A histidine on one of the target's helices sat where two of the binder's side chains, one acidic and one aromatic, came together. It belonged to a DUF309 domain-containing protein from Verrucomicrobiota, and the binder was a nanobody.

The target's sequence was: MSKGERISQFVRELEGDEVNPSGDVATHPFYRAFFRCWNEQRYYEAHDVLEQLWLNSDTEDDNFFKGLIQAAGAFVHLQKNFEHPTHAKHSRRLRPAVKLFELAEKNLSRFGPRHHALDVLALVDVLRATREKITDSDLKVNPWSPKTAPKVELSPRKN

The nanobody began as: QVQLQESGGGLVQAGGSLRLSCAASGGTLSDYIMGWFRQAPGKEREFVAASNGSGSRTYYADSVRGRFTISRDNAKNTVYLEMNSLKPEDTAVYYCAAVDPFSGVGFKEEDFEFWGQGTQVTVSS

Computed backbone of the complex, before any changes:
């Protein structure tokens, strides 16, 4: 079974057997699965799902998907730092997280305030605030915990 | 920040073999996607091979598939490129490169963040 087939099966188990024949990104099961995984703090799986969609796309959304992938990756670093608080190398995960936040903010800011049912401006504000808490502490404080994890919801064109 | 140093280049006859090494310091290679790139005189630097952090997945340019093998020894913090059946068109400076696995991918030069100094491989006919 190829990597793409495994990810497709994972998405099917998570989002059901629905097919997105319209090609609309906002209703695409991989895109929806990214946000479900994110809200369940499964940042590694979120990254993998959207990366698979991005690699198989020739859309003008390359930087949009790249920004979302980088955001999830930043939270993987924060989550690993949180889970291993007594290991000296975990202060080193805050620096890669900051770099990924910077890249994600840059890539996503081109698509604000809304794109594919996502409030992009709100997400960018969350990423910036998280990054600034880390950099203001000289890379000593991880602002992420299971209790403070940001949630992101897709919404129809209301906002 | 991780620093990379290549070694093992040299002059070899067509059909011969070489093994390149890339030693890392200031970082742990298992935390990175590692890649090999090469640049022939007058040409753009091109992708050769890549390996994920554990070494469980490898990727190759079509021009080297079946002849080159990327591997790593994470205990020695070193990645290797074993080159067999070398051809004159393999002549190039070979570079080791690393990138955070979450930086959003592709195996293009622009996707890699950290680079070694390069080692020359010359394949004579």

Every structure and every change in binding here was computed, and none was measured. Residues are numbered sequentially along each chain, not by an antibody scheme.

That histidine was His77. In the nanobody's CDR3 loop, Asp100 hydrogen-bonded to it, while Phe102 nestled among the target's Tyr44, His47, Gly73, Val76 and His77. Further along the loop, Ser103 made a backbone hydrogen bond to the target's Gln70, and Asp111 formed a salt bridge with the target's Lys66. Each variant was built on, and compared with, the best design so far, which I'll call the template.

The first swap, G104S, was predicted to diminish binding sharply. In CDR3, Gly104 had only grazed the target's Trp54, Lys66 and Ile69, yet with serine there the nanobody could not be placed reliably. Perhaps the loop needed a turn that glycine makes easily, or had no room for a side chain.

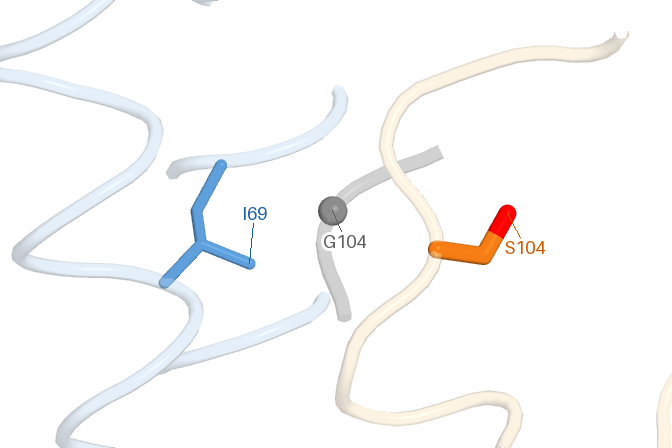
G104S is overlaid on the template's pose near the target's Ile69, with the old residue gray, the new one orange and the target blue. Throughout, dashed lines are the polar contacts of just the one model drawn; the text counts only contacts that most of the models share.

S103A+F114D was predicted to boost binding, and became the template. Ala103 kept the bond to the target's Gln70, which ran through the backbone and needed no hydroxyl. Position 114, also in CDR3, had no lasting contact before or after. Meanwhile, the binder's Val105 gained a backbone hydrogen bond to the target's Glu51. The loop may have settled differently, though neither swap could be credited alone.

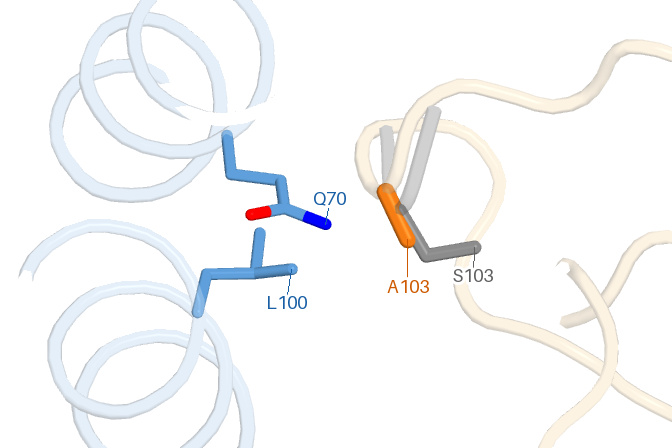
S103A is shown beside the target's Gln70 and Leu100.

With P101S+F102Q+G104S, predicted binding was greatly diminished, and no dependable complex emerged. Pro101 had brushed the target's His47, Phe102 had filled the pocket beside it, and Gly104 had lain lightly against the surface. Losing proline's stiffness or the aromatic ring could have hurt, but G104S had already been costly by itself.

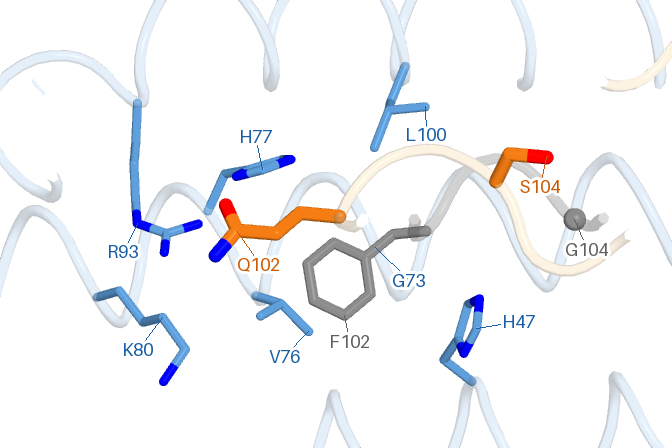
F102Q+G104S is overlaid on the template's pose, with target residues including His47, Val76 and His77.

D111Y was likewise predicted to diminish binding severely. Asp111 had paired with the target's Lys66, and the tyrosine variant found no convincing fit. A bulky, neutral ring cannot replace a carboxylate in a salt bridge, which probably explained the loss.

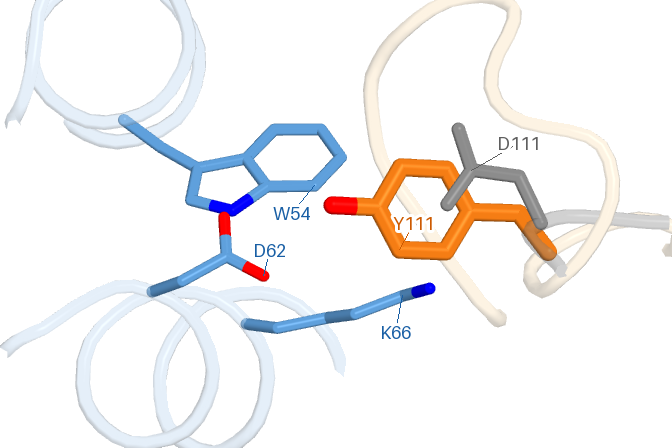
D111Y is laid onto the template's pose near the target's Trp54, Asp62 and Lys66.

For D100F+G106L, the prediction was much diminished binding, with no settled placement. In the template, Asp100 hydrogen-bonded to the target's His77 and rested against its Leu100, while Gly106 skimmed the target's Trp54 and Leu55. Phenylalanine could not supply that hydrogen bond, and leucine may have crowded the loop.

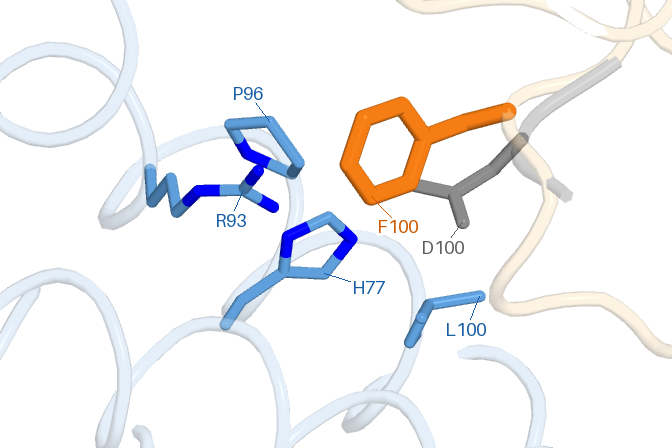
D100F appears on the template's pose among the target's His77, Arg93, Pro96 and Leu100.

D31F+F102L diminished predicted binding by a wide margin. In the template, Asp31 of CDR1 formed salt bridges with the target's Lys89 and Arg92. The variant, whose position was uncertain, gave up that charge and traded the flat ring at 102 for a branched chain. Either loss might have been enough.

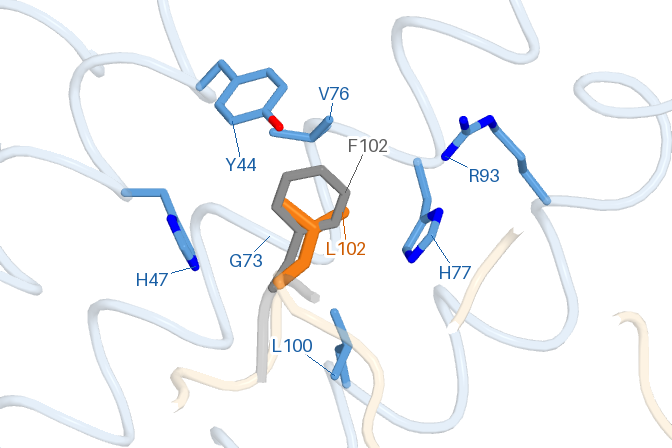
F102L is shown with target residues including Tyr44, His47, Val76 and His77.

The single swap D31N was also predicted to diminish binding steeply, leaving no trustworthy arrangement of the two proteins. Asparagine is nearly the same size as aspartate and can still hydrogen-bond, but it is neutral. That suggested the negative charge facing the target's Lys89 and Arg92 mattered in this template.

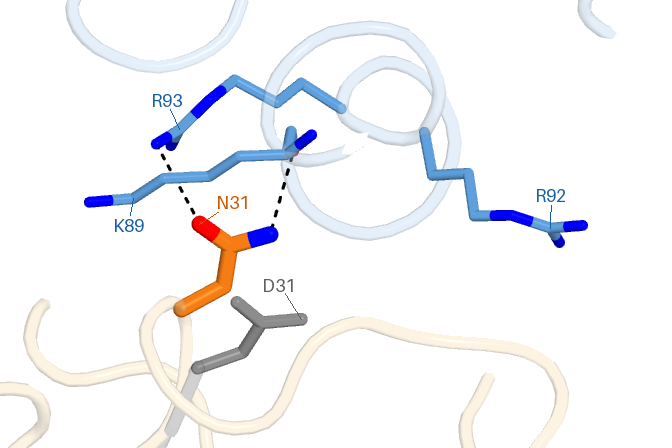
D31N is shown beside the target's Lys89, Arg92 and Arg93.

Next came D31E+V105Y+E110S, for which computed binding was heavily diminished and the fit unresolved. Glutamate kept the charge at 31 but lengthened its reach. Tyrosine added bulk where Val105 had bonded through its backbone to the target's Glu51, and serine removed an acid that had just reached the target's Lys66. Their effects could not be separated.

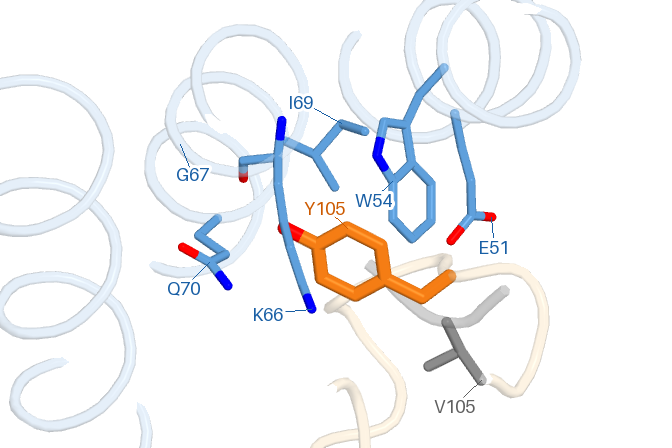
V105Y is overlaid on the template's pose, with target residues including Glu51, Trp54 and Lys66.

F102Y+D111N was predicted to diminish binding drastically. One swap added a hydroxyl to the ring lying against the target's His47 and His77, and the other neutralized the partner of the target's Lys66. No reliable structure came out, though the earlier D111Y result cast suspicion on the lost salt bridge.

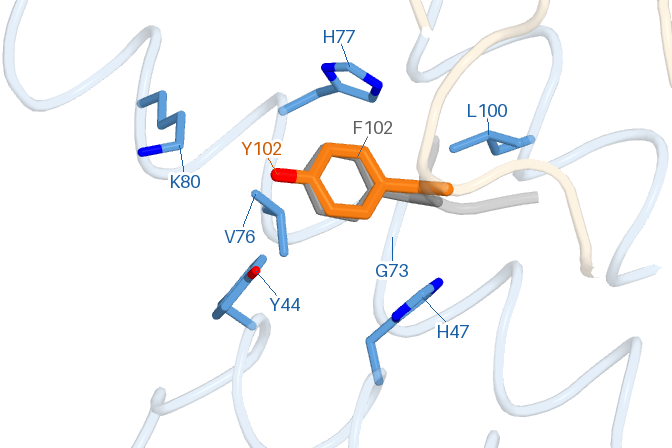
F102Y is shown among target residues including Tyr44, His47, His77 and Lys80.

Modelled binding was far diminished by S30D+F102R, with no clear docking position. Ser30 in CDR1 had made only glancing contact with the target's Lys89, a plausible neighbour for an acid. Arginine at 102 seemed the likelier problem, since it put a flexible, charged chain where a ring had packed, but neither swap was tested alone.

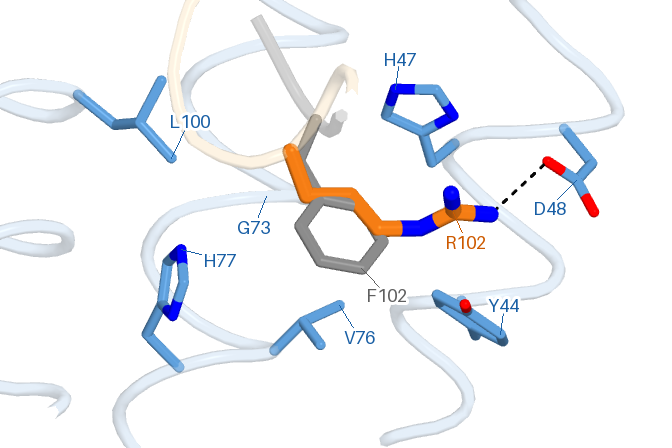
F102R is shown with target residues including Tyr44, His47, Asp48 and His77.

D100F+D111Y was expected to diminish binding greatly, and could not be positioned with confidence. It removed both the side chain that hydrogen-bonded to the target's His77 and the one that paired with its Lys66. Extra aromatic surface apparently did not make up for those polar contacts.

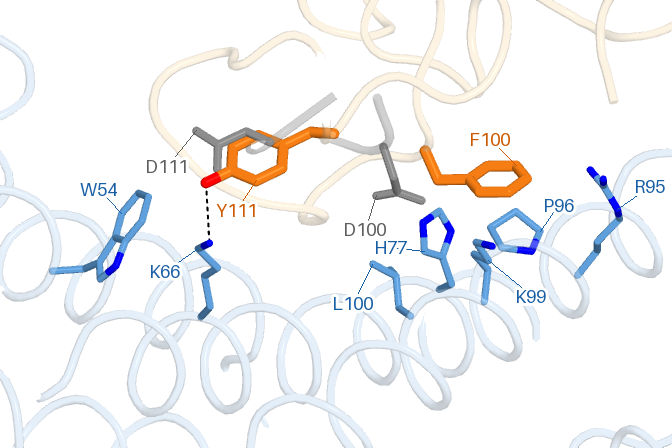
D100F+D111Y is shown with target residues including Trp54, Lys66, His77 and Leu100.

F102Y on its own was predicted to boost binding, and joined S103A+F114D in the template. Tyr102 kept the packing against the target's Tyr44, His47, Gly73, Val76 and His77, and added a backbone hydrogen bond to His47. Since that bond involved the backbone, the hydroxyl may have helped indirectly, by shifting how the residue sat. This also pointed to D111N as the damaging half of the earlier pair: a useful swap can be hidden by its companion.

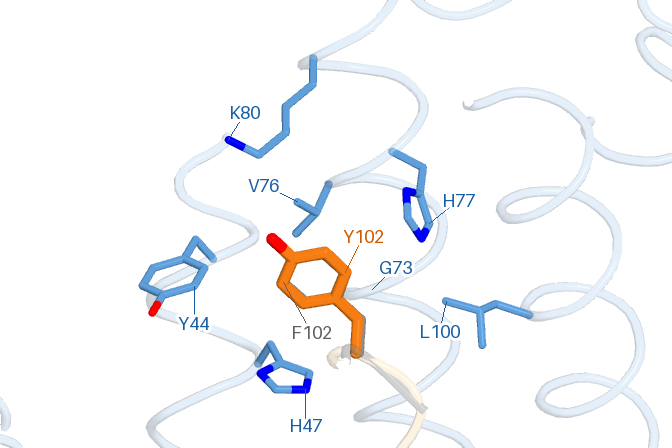
F102Y is shown with target residues including Tyr44, His47, Gly73, Val76 and His77.

Against that template, Y102V strongly diminished predicted binding. Tyr102 had spanned the pocket and bonded to the target's His47, whereas the valine variant had no assured placement. Valine is hydrophobic but short, and probably could not cover the surface that a ring did.

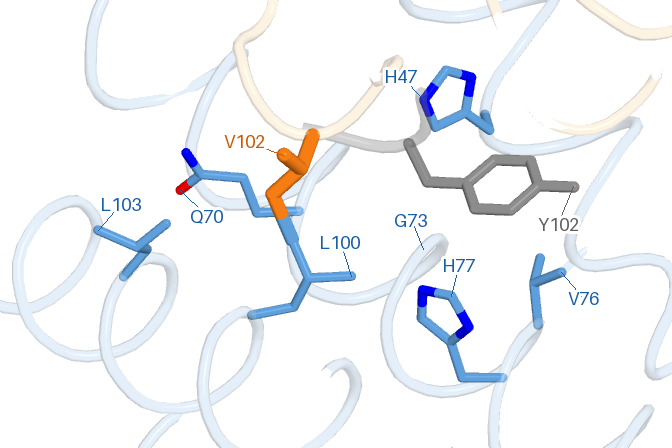
Y102V is shown near target residues including His47, Gly73, Val76 and His77.

D100S was predicted to diminish binding markedly, again without a credible complex. Asp100 had hydrogen-bonded to the target's His77 and leaned on its Leu100. Serine can hydrogen-bond too, but it is shorter and uncharged, so the position seemed to need aspartate's reach, its charge or both.

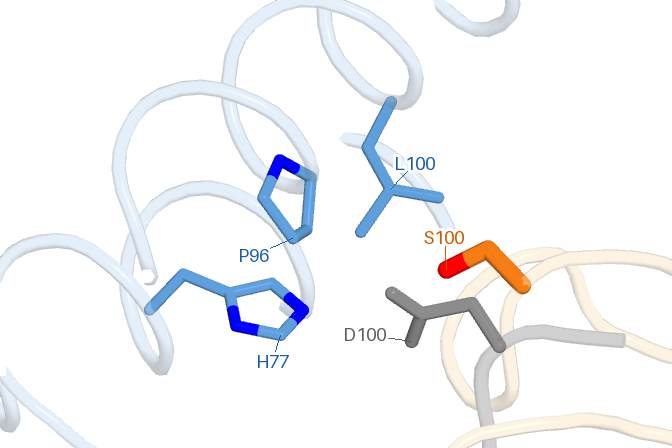
D100S is shown beside the target's His77, Pro96 and Leu100.

I33F+R57E+V105I brought a predicted boost in binding, and all three swaps were kept. Position 33 in CDR1 had no persistent contact with either side chain. In CDR2, Arg57 had made none either, while Glu57 just reached the target's Arg6, where a negative charge may have been more welcome. Ile105 preserved the backbone bond to the target's Glu51. These small differences did not clearly explain the gain.

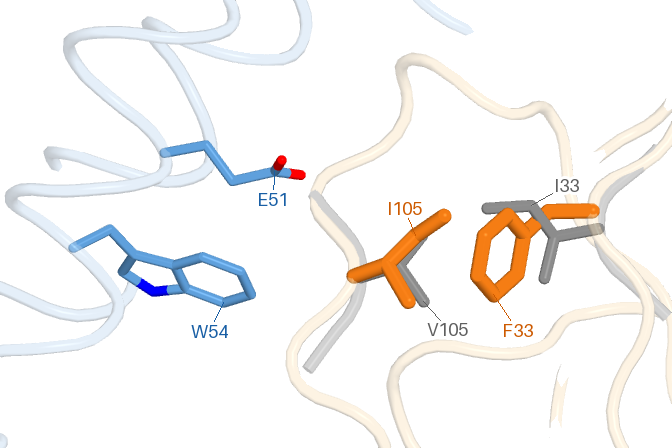
V105I and I33F are shown with the target's Glu51 and Trp54.

That variant was the best overall. It carried I33F+R57E+F102Y+S103A+V105I+F114D, its interface was modelled with confidence, and it was predicted to bind far better than the starting nanobody.

Its sequence was: QVQLQESGGGLVQAGGSLRLSCAASGGTLSDYFMGWFRQAPGKEREFVAASNGSGSETYYADSVRGRFTISRDNAKNTVYLEMNSLKPEDTAVYYCAAVDPYAGIGFKEEDFEDWGQGTQVTVSS

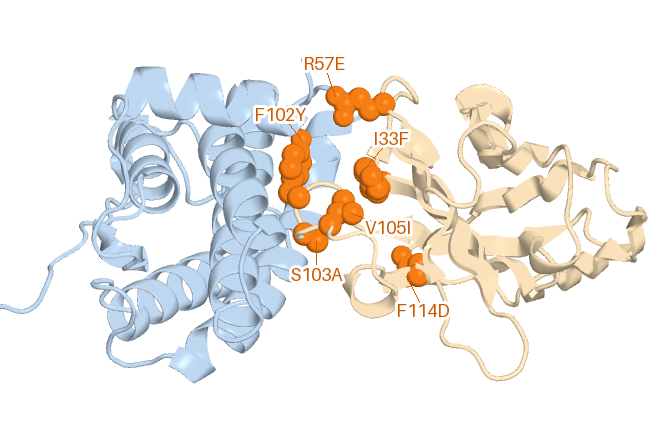
The whole final complex is shown with the target pale blue, the binder pale orange and the side chains that differ from the start as orange spheres.

So what did this target want from a binder? The predictions favored an interface carried by CDR3, with an aromatic ring at 102, preferably tyrosine, among the target's Tyr44, His47, Gly73, Val76 and His77. They favored aspartate at 100 for the target's His77, and aspartate at 111 for its Lys66. Positions 103 and 105 offered backbone bonds to the target's Gln70 and Glu51, with alanine and isoleucine accepted there and glycine preferred to serine between them. In CDR1, Asp31 was worth keeping, although its salt bridges were not among the final design's main contacts.

The predictions argued against neutralizing those aspartates, even with a close mimic like asparagine, and against giving up the ring at 102, though only valine was tested there as a lone nonaromatic swap. Tyrosine at 105 and leucine at 106 also deserved caution, with the caveat that each appeared only alongside other swaps.